The target is a phage head-tail joining protein.

Target sequence: MFDTRIEILEYRQMRDEYNDRTQELMRVAVCYAQRTESGGRENLYAGRIVHENEVVYTIRYREGLRAGMIVNDGGAQHRITSIHAEGRRWRLHLKTMKSDAES

Starting nanobody, numbered sequentially along the chain: EVQLLESGGGEVQPGGSLRLSCAASGFTVSSYSMSWYRQAPGKQREWVSEITRSGGTIYAESVKGRFTISRDNAKNTLYLQMSSLRAEDTAVYYCAKAVWRRGGIITNHWGQGTLVTVKP

Computed backbone of the complex, before any changes:
């Protein structure tokens, strides 16, 4: 069920050698997730069509995650737009949208 | 030299609207993913919205439906149209350029930001 290995990344403010503000994407966590594409699993099951770049990653509960963090899924990056808890400290649903900030 | 200059901040009543601008120089805005961030006093900087290179837009759920990110490629400028403003939107707003590469994203600079104050 939780068979997708993901990295969760966060932009963190850094300073270079001249004390100028820069921003780096730092690894916050590595975990396994259940990947659910688009807002319609029914749409996915009813056909091949993926309506948007929306993907939900369900993981075991952890603290410290926020909207704006990045999920790296095999080189594809998704921006977390919201986080929804299931149960008391049981699971988190990371709603994400695909990002194209790749080099 | 890459430069980002935010403007358009000010005071506004709850429910009001503001349009922020981010004038960019030293790079082409449409060649990169661009984002808005904000920071309220005493809080961590918070991501607000992103426009991808292809023009796709992404929003934090807290602002979705109220804020619109856009860009004007001829003016090399990023915008954030804010409406239905609330007290919790009070913050200094920053734009950022992002280029992802293996091992991290390198941004050149954050500007000084532009202050948005939503009055009671």
């Amino acid at each position: 069920m939780f068979d997708t290995r993901i990295e969760i990344l966060e932009y963190r403010q850094m300073r270079d050698e001249y004390n100028d503000r820069t921003q780096e994407l730092m690894r916050v966590a590595v975990c396994y997730a259940q990947r659910t594409e688009s807002g319609g699993r029914e749409n996915l099951y009813a056909g091949r069509i993926v309506h948007e770049n929306e993907v939900v990653y369900t993981i075991r509960y952890r603290e410290g995650l926020r909207a704006g963090m990045i999920v790296n899924d095999g080189g594809a990056q998704h921006r977390i737009t919201s986080i929804h808890a299931e149960g008391r400290r049981w699971r988190l649903h990371l709603k994400t949208m695909k990002s194209d900030a790749e080099s | 030299e890459v430069q980002l200059l935010e403007s358009g901040g000010g005071e506004v009543q709850p429910g009001g609207s503001l349009r922020l601008s981010c004038a960019a120089s030293g790079f082409t805005v449409s060649s990169y993913s661009m984002s808005w961030y904000r920071q309220a006093p005493g809080k961590q900087r918070e991501w607000v919205s992103e426009i991808t290179r292809s023009g796709g837009t992404i929003y934090a759920e807290s602002v979705k439906g109220r804020f619109t990110i856009s860009r004007d490629n001829a003016k090399n400028t990023l915008y954030l149209q804010m409406s239905s403003l609330r007290a919790e939107d009070t913050a200094v707003y920053y734009c950022a350029k992002a280029v992802w590469r293996r091992g991290g994203i390198i941004t050149n600079h954050w500007g000084q930001g532009t202050l948005v104050t939503v009055k009671p």

All structures and outcomes described here are computed by a model, and none has been measured in the lab.

The first design swaps S33→N in the binder's CDR1, where serine hydrogen-bonds to target D100 and rests against A101. Predicted affinity is higher than for the starting nanobody, and this design becomes the baseline. Asparagine hydrogen-bonds to target S99, E102 and the backbone of D100, so its longer amide probably reaches more partners in this polar loop.

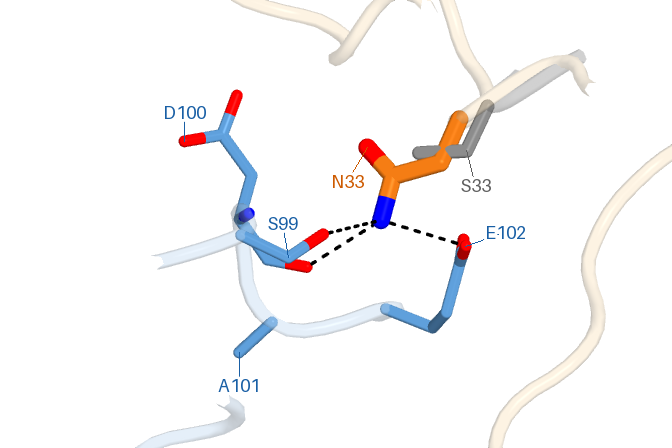
Binder S33→N beside target S99, D100, A101 and E102, with the old side chain gray, the new one orange and target residues blue. Each close-up shows one of several predicted models, with close polar atoms joined by dashes; the discussion ignores those that don't recur across predictions.

In CDR3, N108→L replaces an asparagine that only grazes target R21. Predicted affinity is much higher, and the swap joins the baseline. Leucine lies against target Y11 and forms a backbone hydrogen bond with Q23, while binder I106 gains one with target L25. A nonpolar side chain on the tyrosine ring likely helps seat CDR3 along the target strand.

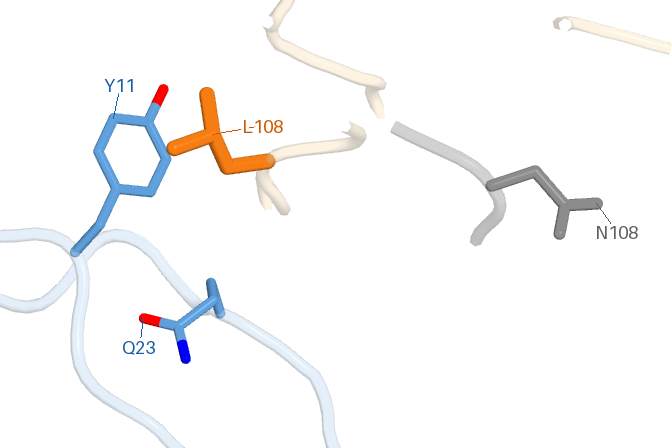
Binder N108→L with target Y11 and Q23, the old binder overlaid on the new pose.

T52→N changes a CDR2 threonine that contacts target S99 and D100 and hydrogen-bonds to the latter. The design has much lower predicted affinity, so threonine stays. No reliable pose emerges to explain why, though the site may need a compact hydroxyl-bearing side chain.

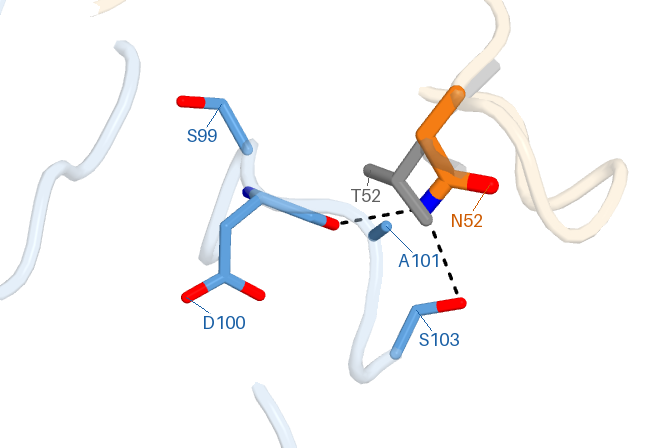
Binder T52→N near target S99, D100, A101 and S103.

Also in CDR2, I58→E replaces an isoleucine lying against target R79, M97 and S99. Predicted affinity falls far below the baseline's, and the complex cannot be modelled with confidence. Glutamate could in principle pair with the arginine, but losing nonpolar contact probably costs more.

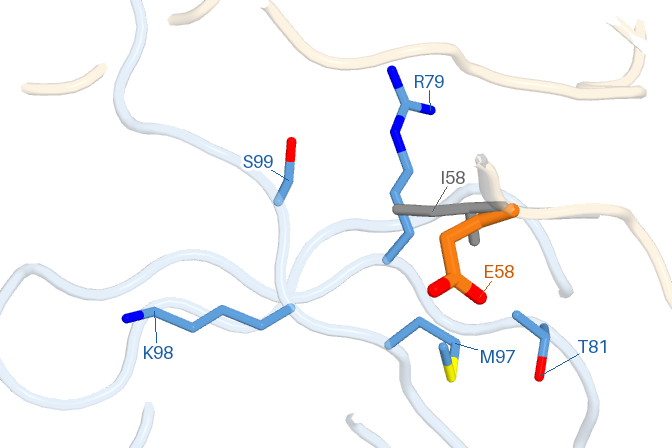
Binder I58→E overlaid on the earlier pose, near target R79, M97 and S99.

I105→K alters a CDR3 isoleucine that leans on target E24. Predicted affinity is about the same, and the baseline keeps isoleucine. Lysine preserves the contact and adds a salt bridge to E24, whose benefit may be offset by the cost of drawing both charges away from water.

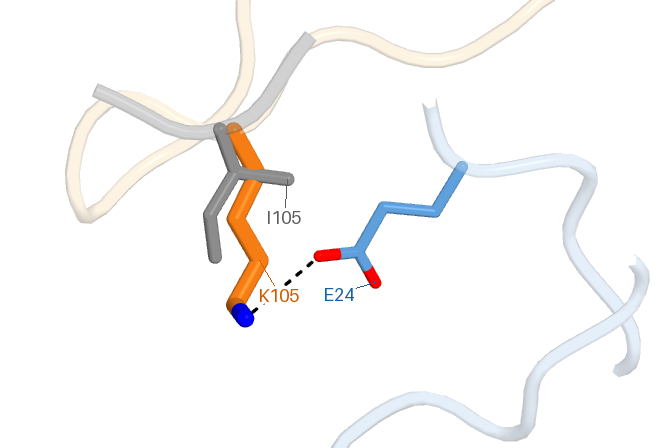
Binder I105→K next to target E24.

A98→R lengthens a CDR3 side chain that scarcely reaches target Y11 and E102. The result is higher predicted affinity, and arginine is carried forward. It hydrogen-bonds to target Y11 and Q77, apparently spanning a gap that alanine leaves open. This seems to outweigh a rearrangement at binder N33, which trades its side-chain bonds to target S99 and E102 for a bond from its backbone to E102.

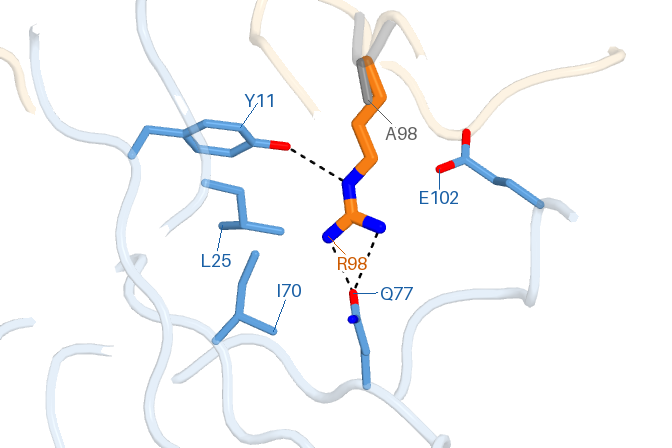
Binder A98→R among target Y11, L25, I70, Q77 and E102.

I58→W puts an aromatic ring where the binder's isoleucine now contacts target R79 and M97. Predicted affinity is much lower, and the swap is dropped. There is no trustworthy pose, but tryptophan may simply be too bulky, which would mean that shape matters here as well as nonpolar character.

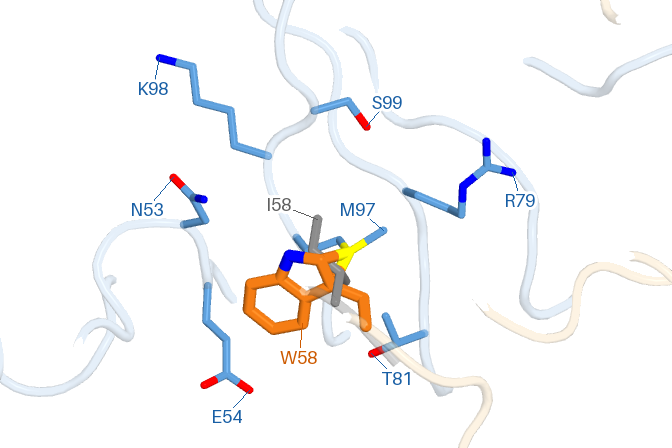
Binder I58→W near target R79, T81, M97 and S99.

With I105→F, phenylalanine replaces the binder isoleucine resting on target E24. This design comes out lower in predicted affinity and is set aside. The ring makes only glancing contact with E24, suggesting that it fits this spot less readily than the aliphatic chains of isoleucine or lysine.

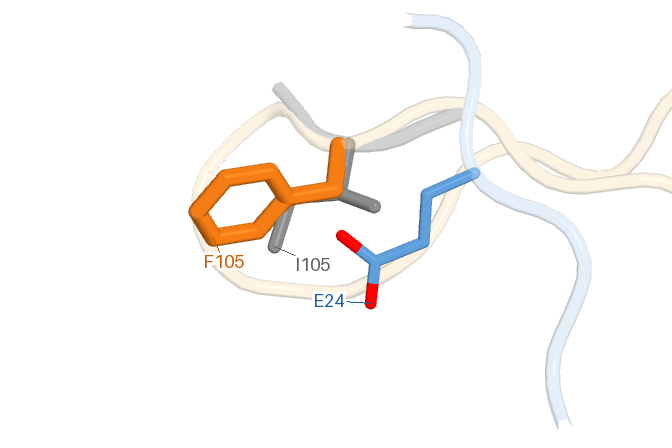
Binder I105→F beside target E24.

L108→Y changes the binder leucine that sits on target Y11 and pairs backbones with Q23. Predicted affinity is far lower, so leucine remains. The model finds no dependable arrangement of the complex. One possibility is that the larger ring crowds Y11 and pushes the backbones apart.

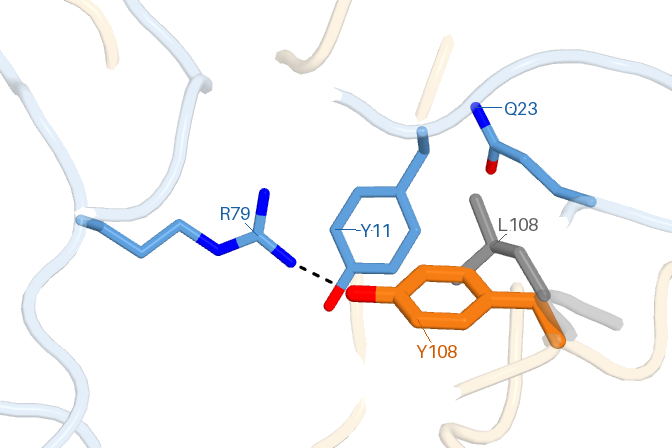
Binder L108→Y with target Y11, Q23 and R79.

N33→V replaces the binder asparagine that hydrogen-bonds to the backbone of target D100 and contacts E102. The swap gives much lower predicted affinity and is not kept. Valine touches D100, but its side chain cannot hydrogen-bond. Binder T52 and S54 each lose a bond to D100 too, as does binder S35 to target R79, so the amide likely supports a wider polar network.

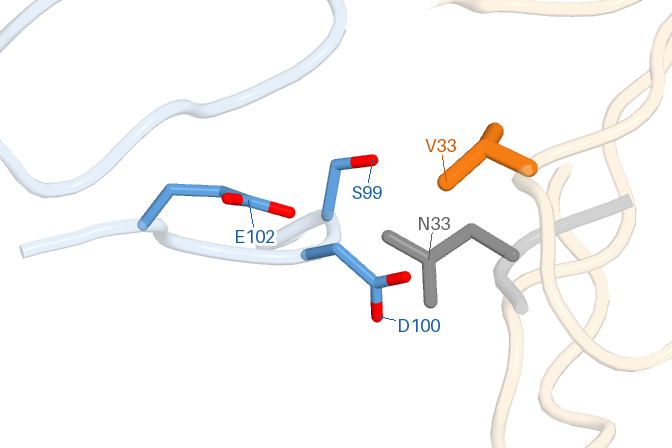
Binder N33→V beside target S99, D100 and E102.

In CDR3, T107→D introduces a charge where threonine lies against target Q23 and E24. Predicted affinity is much lower, leaving the baseline as it is. Aspartate only brushes target Y11 and Q23. Repulsion from E24 and the loss of threonine's branched shape could both contribute.

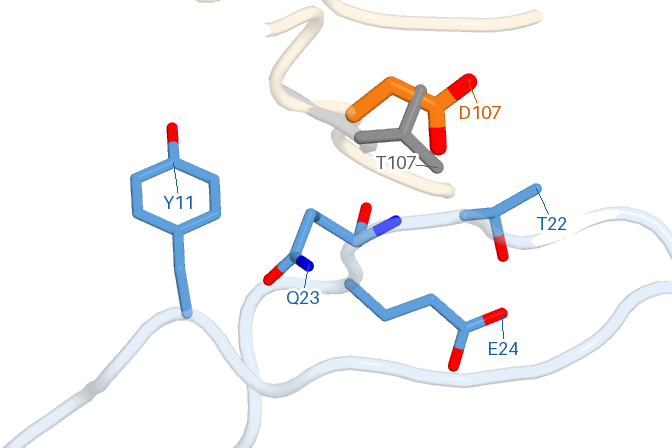
Binder T107→D near target Y11, T22, Q23 and E24.

L108→V shortens the binder side chain that covers target Y11, beside the backbone bond to Q23. The design is far lower in predicted affinity and is discarded. Its pose is uncertain, but valine may fall short of the ring. Together with the asparagine and tyrosine results, this points to a need for leucine's particular size and shape.

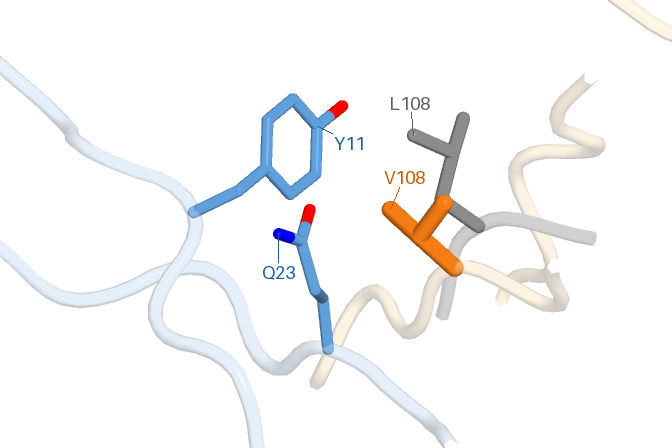
Binder L108→V with target Y11 and Q23.

I58→E is next applied to the baseline that includes binder R98, where the isoleucine contacts target R79 and M97. Predicted affinity is again much lower, with no reliable pose. The likely preference for a medium-sized nonpolar residue holds in both backgrounds.

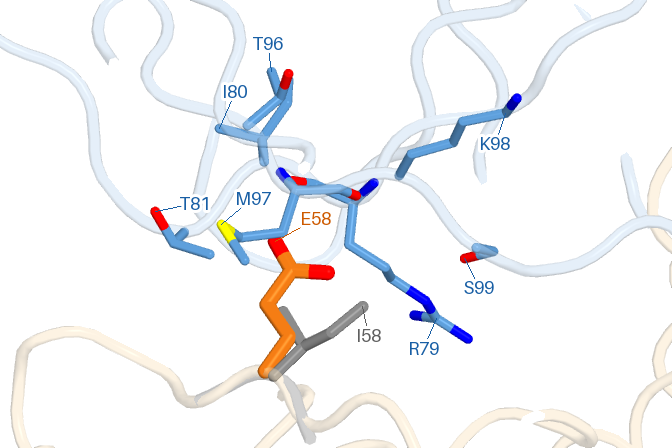
Binder I58→E overlaid on the earlier pose, among target R79, I80, T81 and M97.

T52→N is also made on this baseline, where the binder's threonine still touches target S99 and hydrogen-bonds to D100. Predicted affinity is lower, though by less than before, and threonine is retained. Asparagine hardly reaches D100, and binder R53 and S54 lose some of their contact with it as well. Threonine probably helps hold this stretch of CDR2 around the aspartate.

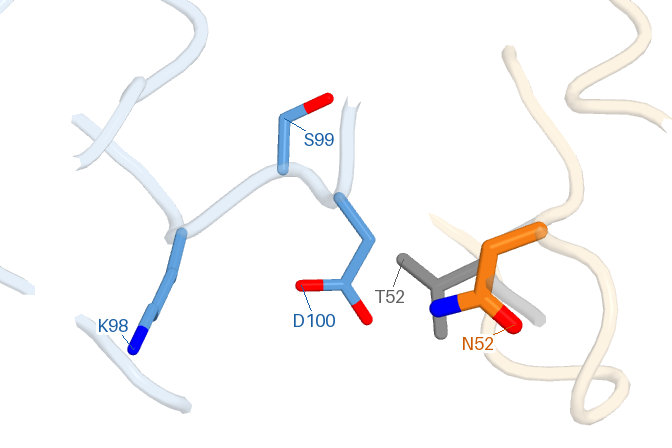
Binder T52→N beside target K98, S99 and D100.

T52→K places a positive charge at the same binder position, against target S99 and D100. This yields much lower predicted affinity, and the baseline stands. No convincing complex is modelled. Despite the acidic neighbor, lysine is probably too long for the space that threonine occupies.

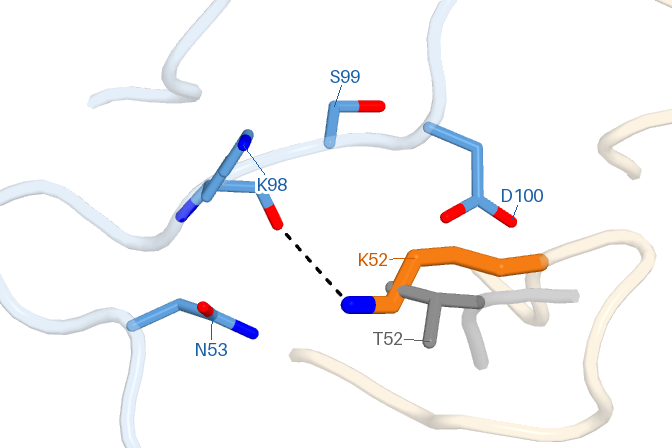
Binder T52→K near target N53, K98, S99 and D100.

Y59→F removes the hydroxyl from a CDR2 tyrosine in marginal contact with target T81. Predicted affinity is essentially unchanged, and tyrosine stays. Phenylalanine is just as peripheral, so the hydroxyl appears to add little to the interface.

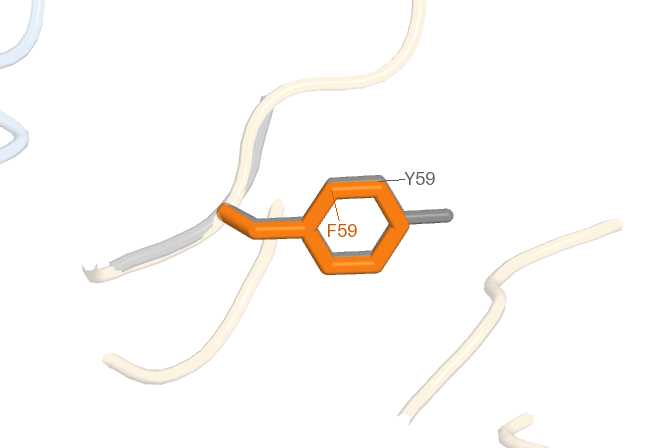
Binder Y59→F, with no target residue close enough to draw.

R98→Q replaces the binder arginine that hydrogen-bonds to target Y11 and Q77. Predicted affinity ends up much lower, so arginine is kept. Glutamine still bonds to Y11 but takes target R79 in place of Q77, and binder S35 loses its own bond to R79. The shorter side chain may miss Q77 and compete for a partner already in use.

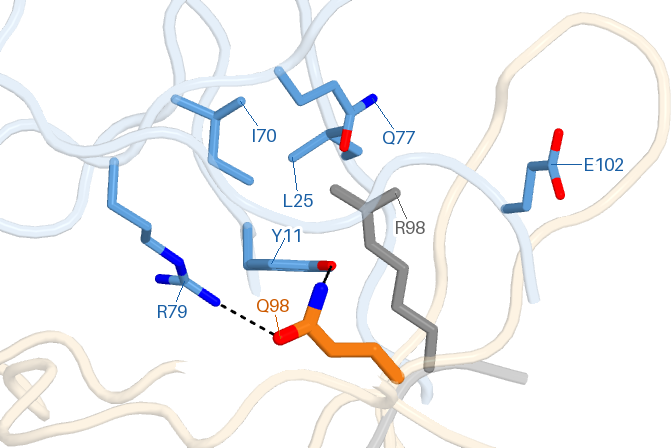
Binder R98→Q among target Y11, Q77, R79 and E102.

T107→N puts a neutral amide in place of the binder threonine lying on target Q23 and E24. Predicted affinity is much lower, and the swap is not adopted. Asparagine keeps both contacts and even adds a hydrogen bond to the backbone of E24, so the contacts do not explain the drop. Since aspartate also fares poorly, threonine's branching may favor the extended backbone needed here.

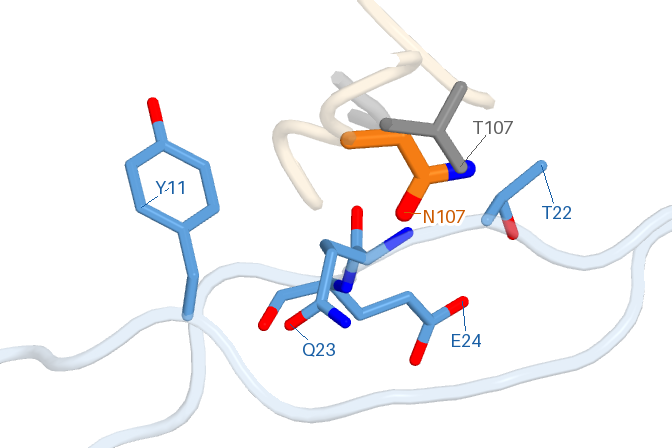
Binder T107→N beside target Y11, T22, Q23 and E24.

The best design overall combines S33→N, A98→R and N108→L. Its predicted affinity is much higher than the starting nanobody's, and its interface is modelled with confidence.

Final sequence: EVQLLESGGGEVQPGGSLRLSCAASGFTVSSYNMSWYRQAPGKQREWVSEITRSGGTIYAESVKGRFTISRDNAKNTLYLQMSSLRAEDTAVYYCAKRVWRRGGIITLHWGQGTLVTVKP

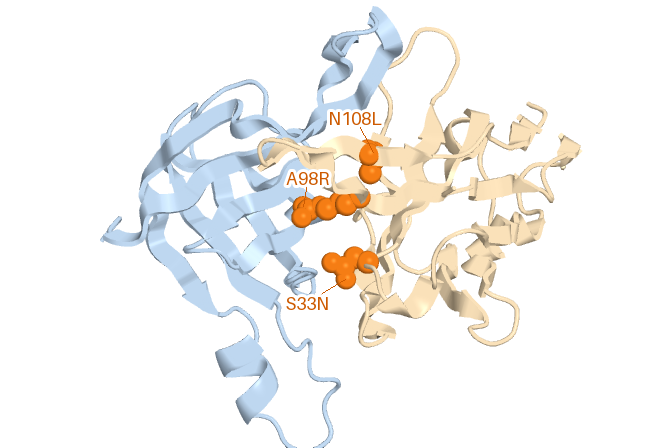
The final complex, with the target pale blue, the binder pale orange and side chains that differ from the start as orange spheres.

Against this target, the predictions favor a CDR3 that pairs its backbone with target Q23 and L25. That stretch does best with leucine at binder position 108 to cover target Y11 and threonine at binder 107, while arginine at binder 98 reaches target Y11 and Q77. The target's loop around D100 prefers compact polar partners, namely binder N33 and T52. Target R79 and M97 favor a medium-sized nonpolar side chain, as in binder I58. Binder S35, Y37, W47 and E50 also surround target R79, although no swap tests them.

Binder position 105 tolerates lysine and position 59 tolerates phenylalanine, without predicted gain. The predictions argue against aromatic rings at binder 58, 105 and 108, shorter side chains at 98 and 108, valine at 33, and charges or amides in place of threonine at 52 and 107. A nearby opposite charge is not enough to justify a swap: glutamate at 58 and lysine at 52 both give much lower predicted affinity than the neutral residues they replace.